User: The target is an ester cyclase from Pseudonocardiaceae: MPDPTSDAEPDPLAVARELVDRLWNHADERAVAPLLEPGFVGRSPNWTESLDRDGLFRLVRAWRTGLPDLGLRVEDAVVQGQRVCLRTVVTGTHRGWLLGLPPTGLFCRATESLWLRFEHGRVAELWRQSCPLTVLDQLGLLPPEDAGPARRLGHALRTAGRLAALSVRFSRSGASR

The starting minibinder, 63 residues long, is: PSRRIRRLRALARRLYRAFIFKTFGNFDPSSQLLGVLFRILYDIVESIVDMLEERERRRRRRR

The predicted pose of the binder on its target:
């Protein structure tokens, strides 16, 4: 049984788990907003600019639009002082428009690392590392790794045609709404 | 490598960089589509350059 008296102090891990669950799994921006410092910054090696709180909310919202069944599970966590690192698995089915990509109907699964730095019991910084190629590969948008130049060229041309066809189909159906 | 091949490789590197920076865009809802379009262009250019380099390599071996 956990020691109930240890819950009297702020627990960075509990806040981190609550933040990612409420935002990714439930889109509960109101519950998440007070967990973030007013000067919150989101960063990633994949982004040229940092995100503020509203930027983080827009990012997750865009992913939930493309993957309405978006789910995040924390697989492992490390805590040291005011820092929490989460290894997460994110899943969903591409049934809506994902950042301009027409729905493919395919399942996505990606592992991500989130580094959270705390100040005054709130998250001051979220640093996110993911492999941007994982989802694109699972959606069939990248050539096979072992493809020679001719196969890679053919796949690129077929992918362009496939995206065009899906875009026409789902613009008429309104699938992203 | 020829000047043309070097210029095409430079273009491919710029397309790949654009693909990476647009894939998870942090400020533009259409960023992922743009990323994929840049990736398609990268694959086309890189594939052509690879084919041109292989042809040059075969010609050199014949000589």
């Amino acid at each position: 049984m956990p020691d109930p008296t240890s819950d009297a102090e702020p627990d960075p891990l509990a806040v981190a788990r609550e933040l990612v669950d409420r935002l990714w799994n439930h889109a509960d921006e109101r519950a998440v907003a007070p967990l973030l410092e007013p000067g919150f910054v989101g960063r990633s090696p994949n982004w040229t600019e940092s995100l503020d709180r509203d930027g983080l909310f827009r990012l997750v919202r865009a992913w939930r639009t493309g993957l309405p069944d978006l789910g995040l599970r924390v697989e492992d966590a490390v805590v040291q002082g005011q820092r929490v690192c989460l290894r997460t698995v994110v899943t969903g089915t591409h049934r809506g428009w994902l950042l301009g990509l027409p729905p493919t109907g395919l399942f996505c699964r990606a592992t991500e690392s989130l580094w959270l730095r705390f100040e005054h019991g709130r998250v001051a910084e979220l640093w996110r590392q993911s492999c941007p190629l994982t989802v694109l590969d699972q959606l069939g948008l990248l050539p096979p790794e072992d493809a020679g130049p001719a196969r890679r060229l053919g796949h690129a041309l077929r992918t362009a045609g496939r995206l065009a066809a899906l875009s026409v189909r789902f613009s008429r159906s309104g699938a992203s709404r | 490598p020829s000047r043309r091949i070097r210029r095409l490789r430079a273009l491919a590197r710029r397309l790949y960089r654009a693909f990476i920076f647009k894939t998870f865009g942090n400020f533009d809802p259409s960023s992922q589509l743009l990323g994929v379009l840049f990736r398609i262009l990268y694959d086309i250019v890189e594939s052509i350059v690879d084919m041109l380099e292989e042809r040059e390599r075969r010609r050199r071996r014949r000589r």

Where do they meet?

Model: Binder helix 1 lies against target Thr48, Pro132, Leu133 and Leu136. Helix 2 runs from the target's Leu99–Leu101 loop, past Leu141–Pro143, to its helix spanning Pro149–Ala160. The surface is mostly hydrophobic, with Arg152 supplying a positive charge. All structures and binding effects here are model predictions, not experimental findings.

User: Would Thr23→Val + Phe27→Leu + Arg61→Ala mature affinity?

Model: Yes, predicted affinity improves, and this design becomes the current lead. Val23, in helix 1, meets target Leu99, whereas threonine touched Pro132. Loop residue Leu27 reaches target Arg58 and Leu59, where phenylalanine had no steady contact. Position 61 stays off the interface. Better nonpolar packing plausibly outweighs the lost backbone hydrogen bonds to Leu99.

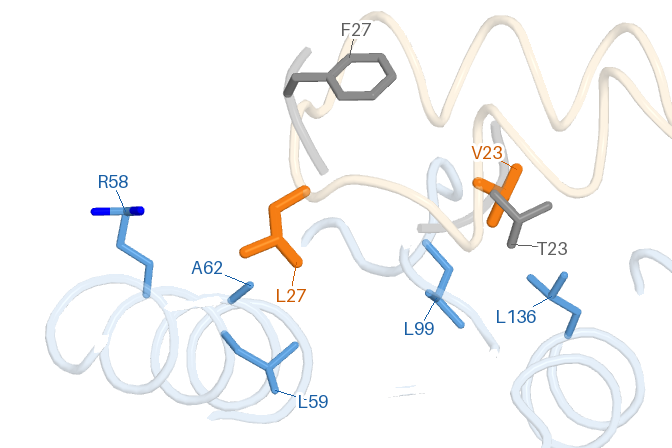
Phe27→Leu and Thr23→Val near target Arg58, Leu59 and Leu99, with old side chains gray, new ones orange and target residues blue. Only one of the repeated predictions is pictured each time, with dashes for its possible hydrogen bonds; the text goes by what most predictions agree on, which may be fewer bonds.

User: Will Tyr16→Ile + Leu27→Ile + Tyr42→Glu engage the target more strongly?

Model: No, far less strongly in the prediction, which finds no reliable pose. In the lead, the tyrosines only graze target Leu133 and Arg152, while Leu27 rests on Arg58 and Leu59. Isoleucine branches nearer the backbone and may fit that loop poorly.

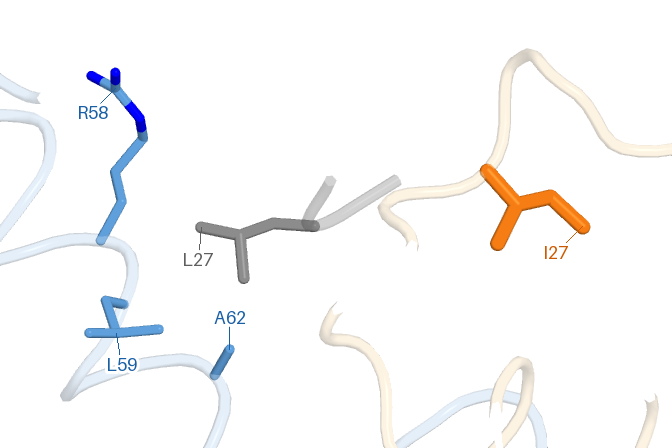
Leu27→Ile overlaid on the lead's pose near target Arg58 and Leu59.

User: Does Asp43→Val + Ser47→Asp sacrifice binding strength?

Model: Yes, a great deal of predicted strength, with no convincing complex. Valine cannot keep Asp43's salt bridge to target Arg152. Aspartate at 47 puts charge where serine sits against target Pro149 and Leu153, which could also hurt.

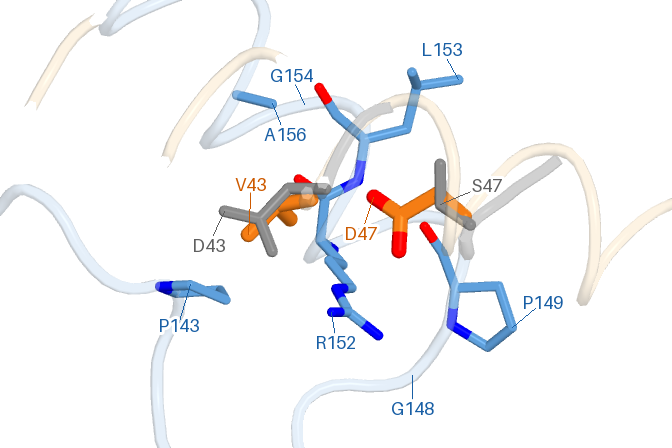
Asp43→Val and Ser47→Asp overlaid on the lead's pose near target Pro149, Arg152 and Leu153.

User: Any binding penalty from Leu27→Ile + Asp43→Lys + Met51→Gln?

Model: Yes, a large predicted penalty, and the pose is uncertain. Lysine would face target Arg152 with a like charge, glutamine makes the contact with target Pro149 and Ala150 more polar, and Ile27 recurs. Any could be responsible.

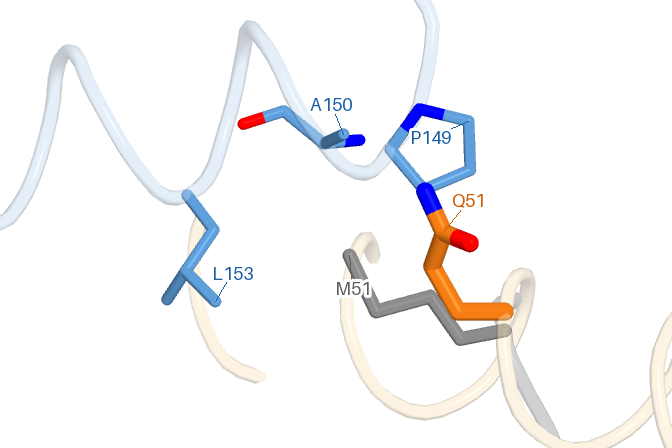
Met51→Gln overlaid on the lead's pose near target Pro149, Ala150 and Leu153.

User: Briefly: Tyr16→His + Arg39→Glu + Ile40→Val and binding?

Model: Predicted binding is severely impaired, with no dependable pose. Tyr16 is peripheral, but Arg39 lies on target Leu141 and Leu142, and Ile40 on Leu141, Ala156, Thr159 and Ala160. Shortening both may cost more packing than removing Arg39's repulsion with target Arg152 repays.

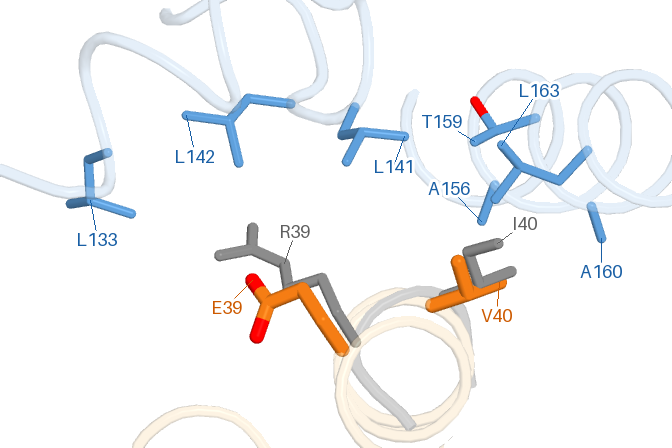
Arg39→Glu and Ile40→Val near target Leu141, Leu142, Ala156 and Ala160.

User: Does Leu33→Arg + Glu46→Ser reduce the binder's hold?

Model: No, the predicted hold becomes firmer, making this the current lead. Leu33 only brushed target Gly100, whereas Arg33 lies against Gly100 and Trp97. Arginine's flat, charged tip suits an aromatic ring, which may explain the gain. Ser46 largely gives up glutamate's contact with target Arg152, and its contribution cannot be separated.

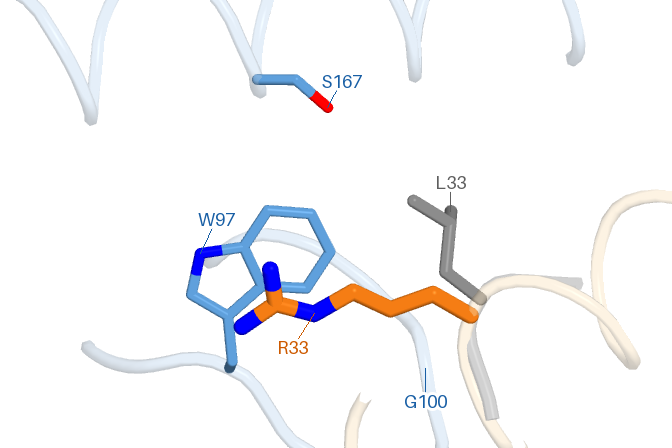
Leu33→Arg beside target Trp97 and Gly100.

User: Would Ile5→Val + Lys22→Asn + Arg39→Tyr count as affinity maturation?

Model: No, predicted affinity erodes. Positions 5 and 22 make no steady contact. Tyr39 keeps arginine's partners, target Leu141 and Leu142, but binder Val36 loses Leu141 and Ile40 loses Ala156. The rigid ring may shift helix 2.

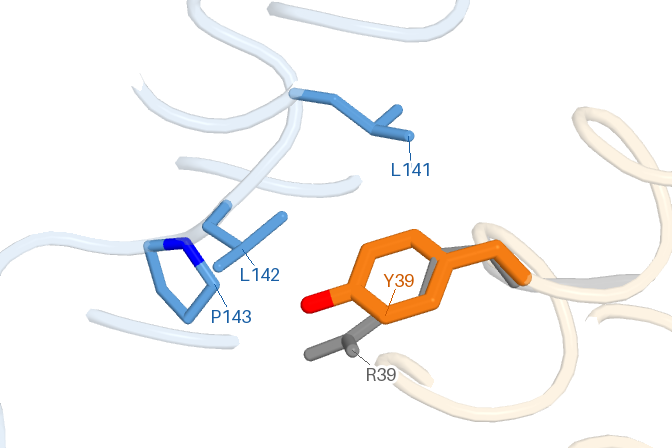
Arg39→Tyr beside target Leu141, Leu142 and Pro143.

User: Will Lys22→Asn + Leu37→Ile + Arg39→Tyr strengthen engagement?

Model: No, modelled engagement weakens. Positions 22 and 37 lie off the interface. Val36 and Ile40 lose the same contacts, and Ser47 leaves target Pro149. Tyr39 is suspect, although both designs also share Asn22.

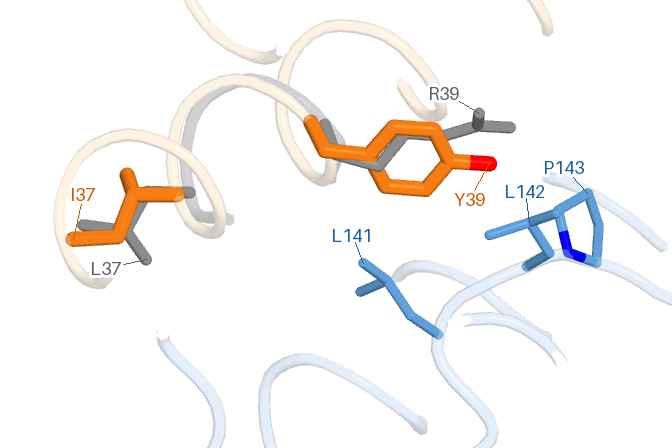
Arg39→Tyr and Leu37→Ile, with target Leu141, Leu142 and Pro143.

User: Does Arg39→Trp + Ile44→Leu + Met51→Phe give up strength?

Model: Yes, predicted strength falls sharply. Trp39 adds target Leu136, but Leu44 trades Leu153 for Ala156, and Phe51 keeps Pro149 while losing Ala150 and Leu153. Binder Phe19 and Phe24 both leave Leu133, suggesting that the added bulk unseats helix 1.

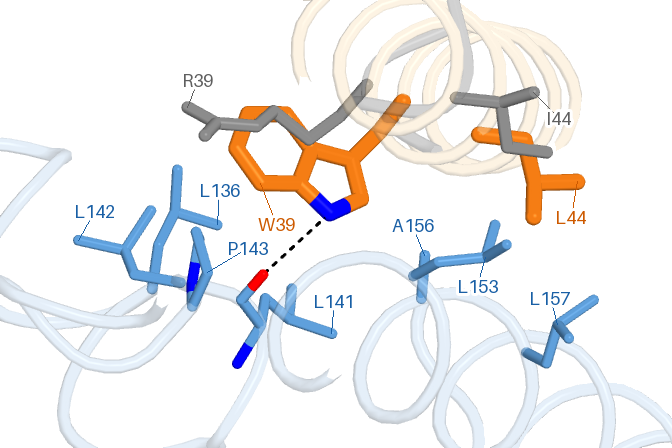
Arg39→Trp and Ile44→Leu near target Leu136, Leu141, Ala156 and Leu157.

User: Is there a penalty for Ile20→Glu + Phe38→Gln?

Model: None is predicted, and no bonus either, so the lead stays. Neither position steadily touches the target before or after, which probably explains why polar side chains are tolerated.

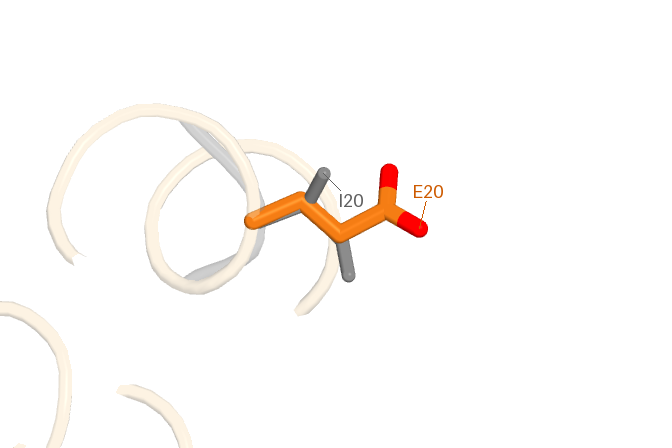
Ile20→Glu, with no target residue close enough to draw.

User: In short, Val36→Ile + Ser47→Ala + Glu54→Lys and binding?

Model: Essentially no predicted effect. Ile36 adds target Leu136 to valine's contacts. Ala47 still touches Pro149 and Leu153 but lacks serine's hydrogen bond to the Leu153 backbone, and Lys54 just reaches Pro149. Small gains and losses may cancel.

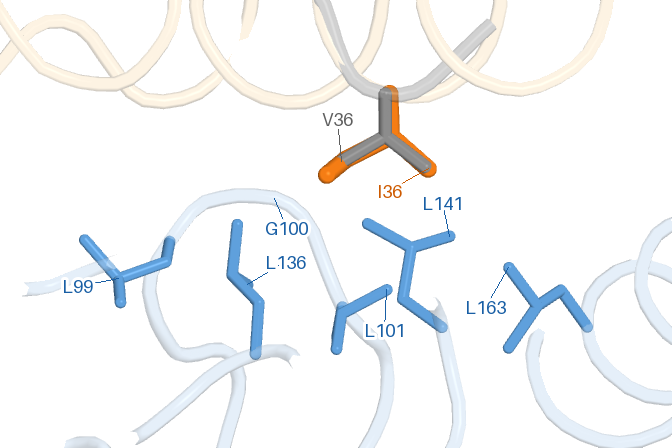
Val36→Ile among target Gly100, Leu101, Leu136 and Leu141.

User: Does Arg39→Tyr + Asp50→Ser loosen the hold?

Model: Yes, the computed hold is reduced. Ser50 stays on target Pro149 but loses aspartate's salt bridge to Arg152, which binder Asp43 takes up. Val36 and Ile40 again lose Leu141 and Ala156, now without Asn22, strengthening the case against Tyr39.

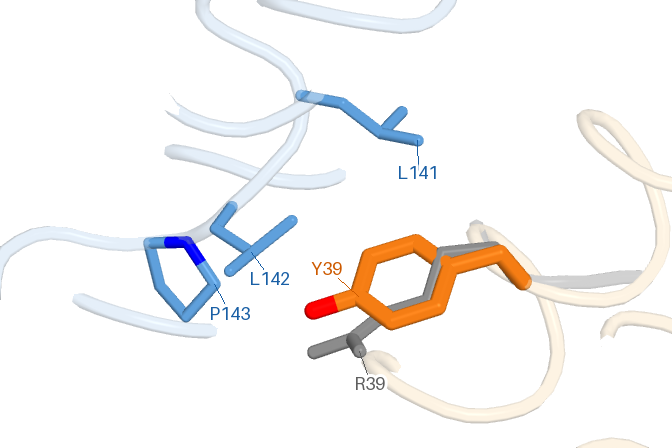
Arg39→Tyr next to target Leu141, Leu142 and Pro143.

User: Would Phe24→Tyr + Arg33→Val be affinity-maturing?

Model: No, expected affinity declines. Tyr24 keeps target Pro132 and Leu133 but loses Leu136. The short Val33 touches Gly100 without reaching Trp97, and binder Val23 comes off Leu99, so the grip on that target loop appears to suffer.

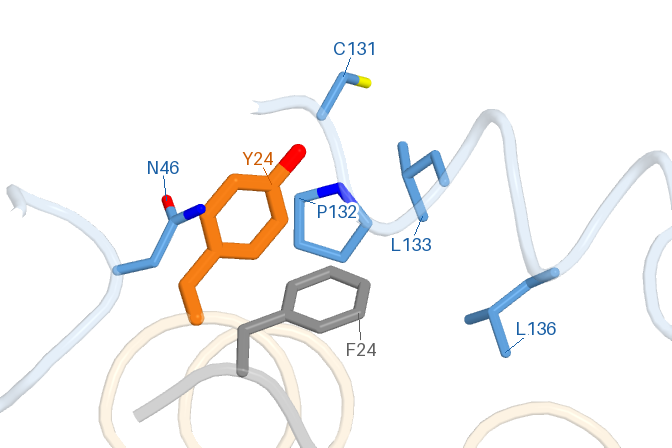
Phe24→Tyr near target Pro132, Leu133 and Leu136.

User: Will Phe21→Leu + Phe24→Tyr engage more strongly?

Model: No, about as strongly in the prediction. Leu21 loses target Thr48, while Tyr24 exchanges Leu136 for Asn46. Since tyrosine is tolerated here, Arg33→Val is the likelier cause of the previous decline.

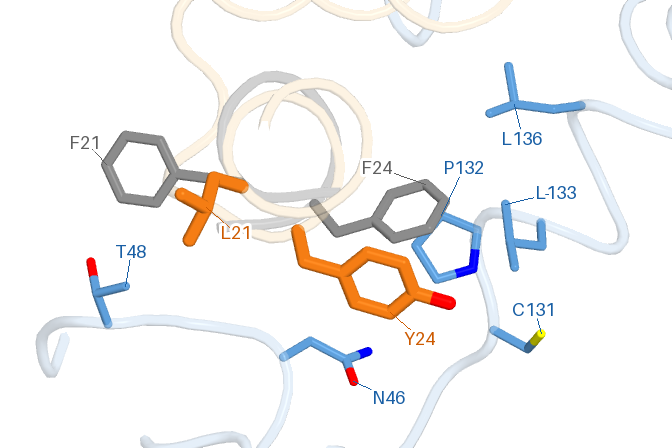
Phe21→Leu and Phe24→Tyr near target Asn46, Thr48, Pro132 and Leu133.

User: Does Phe19→Ser + Phe24→Leu + Ile40→Leu sacrifice strength?

Model: Yes, predicted strength drops. Ser19 loses target Leu133 and Leu136, and Leu24 retains only Pro132, leaving both leucines without their aromatic cover, a likely cost. Leu40 also swaps target Ala156 for Thr159.

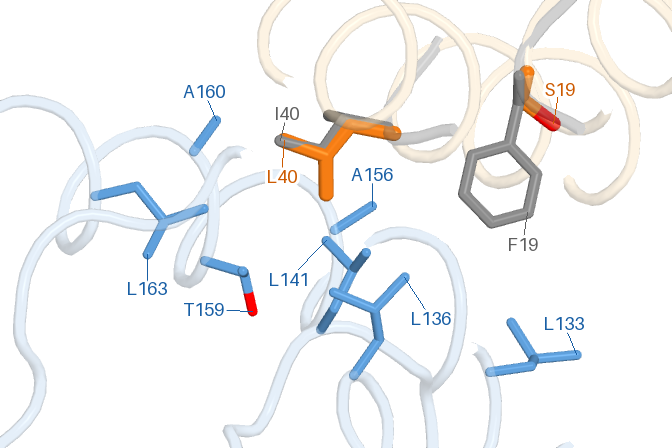
Phe19→Ser and Ile40→Leu near target Leu133, Leu136, Leu141 and Ala160.

User: Any penalty from Ile40→Glu + Glu54→Thr?

Model: Yes, a heavy predicted one, with no trustworthy pose. Glu54 has no steady partner, but Ile40 nestles among target Leu141, Ala156 and Ala160. Burying a carboxylate there is the probable problem.

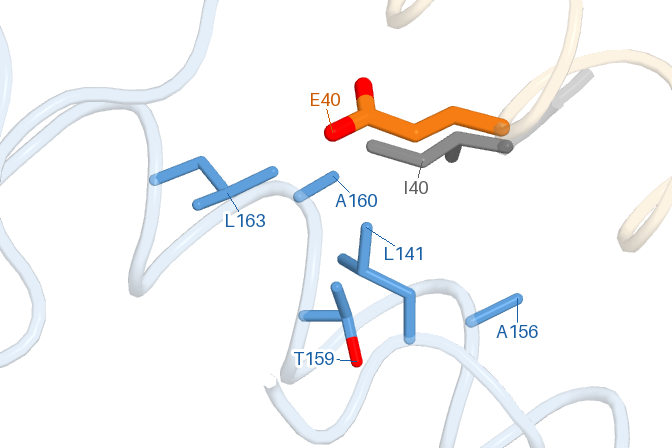
Ile40→Glu among target Leu141, Ala156 and Ala160.

User: Briefly: Phe21→Arg + Arg39→Tyr and binding?

Model: It impairs predicted binding. Arg21 loses target Thr48, though that loss is tolerated with Leu21. Tyr39 keeps target Leu141 and Leu142, again accompanied by lost packing at Val36 and Ile40, and is the likelier culprit.

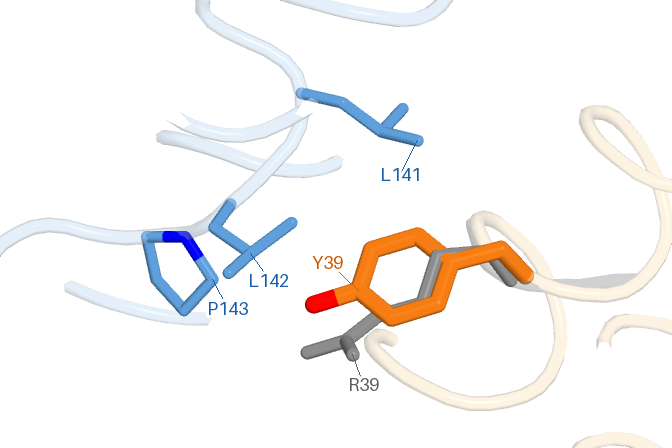
Arg39→Tyr alongside target Leu141, Leu142 and Pro143.

User: Does Gln32→Phe + Arg39→Ile weaken the hold?

Model: Yes, the modelled hold is much weaker. Phe32 adds target Leu101 and Leu136 to glutamine's Leu99, but Ile39 scarcely reaches Leu141 and Leu142. Binder Phe24 loses Leu136 and Val23 loses Leu99, so the new ring may displace existing packing.

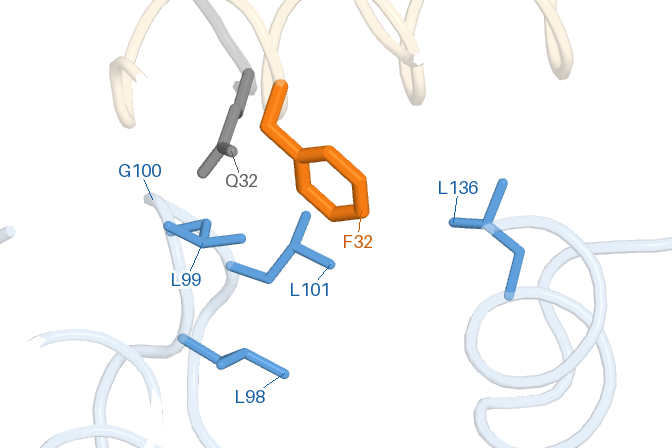
Gln32→Phe near target Leu99, Leu101 and Leu136.

User: Would Leu27→Arg + Ile44→Tyr mature affinity?

Model: No, predicted affinity erodes. Tyr44 keeps isoleucine's partners, target Leu153 and Leu157, while Arg27 loses target Leu59. That lost hydrophobic contact may matter, though the ring's fit could too.

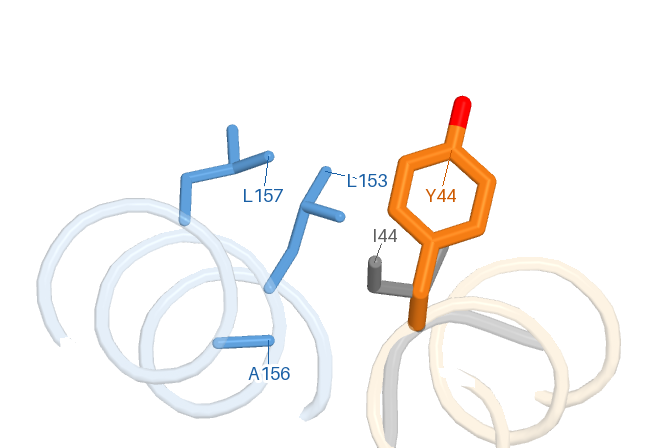
Ile44→Tyr beside target Leu153, Ala156 and Leu157.

User: Which design is best overall?

Model: The one carrying Thr23→Val + Phe27→Leu + Arg61→Ala and Leu33→Arg + Glu46→Ser. It has a confidently modelled interface and is predicted to bind far better than the start: PSRRIRRLRALARRLYRAFIFKVFGNLDPSSQRLGVLFRILYDIVSSIVDMLEERERRRRARR

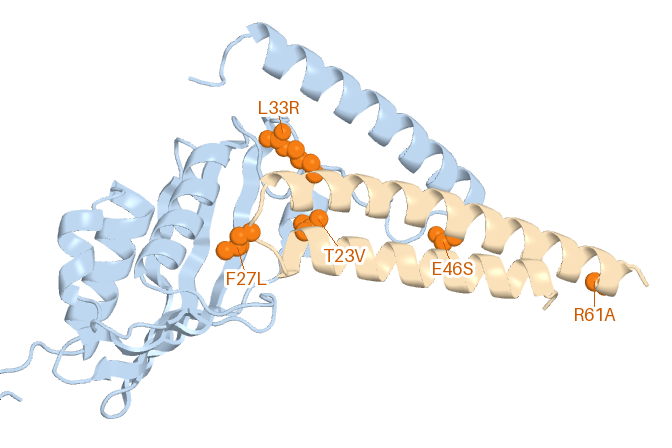
The final complex, with the target pale blue, the binder pale orange and side chains that differ from the start as orange spheres.

User: What does this target want from a binder?

Model: The predictions favor closely fitted hydrophobic packing with a few well-placed charges, though grouped substitutions make each preference an inference. Helix 1 needs aromatics at 19 and 24 over target Leu133 and Leu136. Val23 suits target Leu99, and the loop's Leu27 suits target Leu59.

Along helix 2, they favor arginine at 33 against target Trp97 and at 39 across Leu141 and Leu142. Aliphatic side chains at 36, 40 and 44, with Met51, cover the surface from target Leu101 to Leu157 and Ala160. Position 47 suits a small neutral residue, and 43 and 50 suit aspartates near target Arg152.

They disfavor charge at 40 or 47, losing the acid at 43, isoleucine or arginine at 27, and rings or shorter side chains at 39. Extra bulk at 32 or 51 also looks risky, since new contacts can come at the expense of those already holding the helices in place.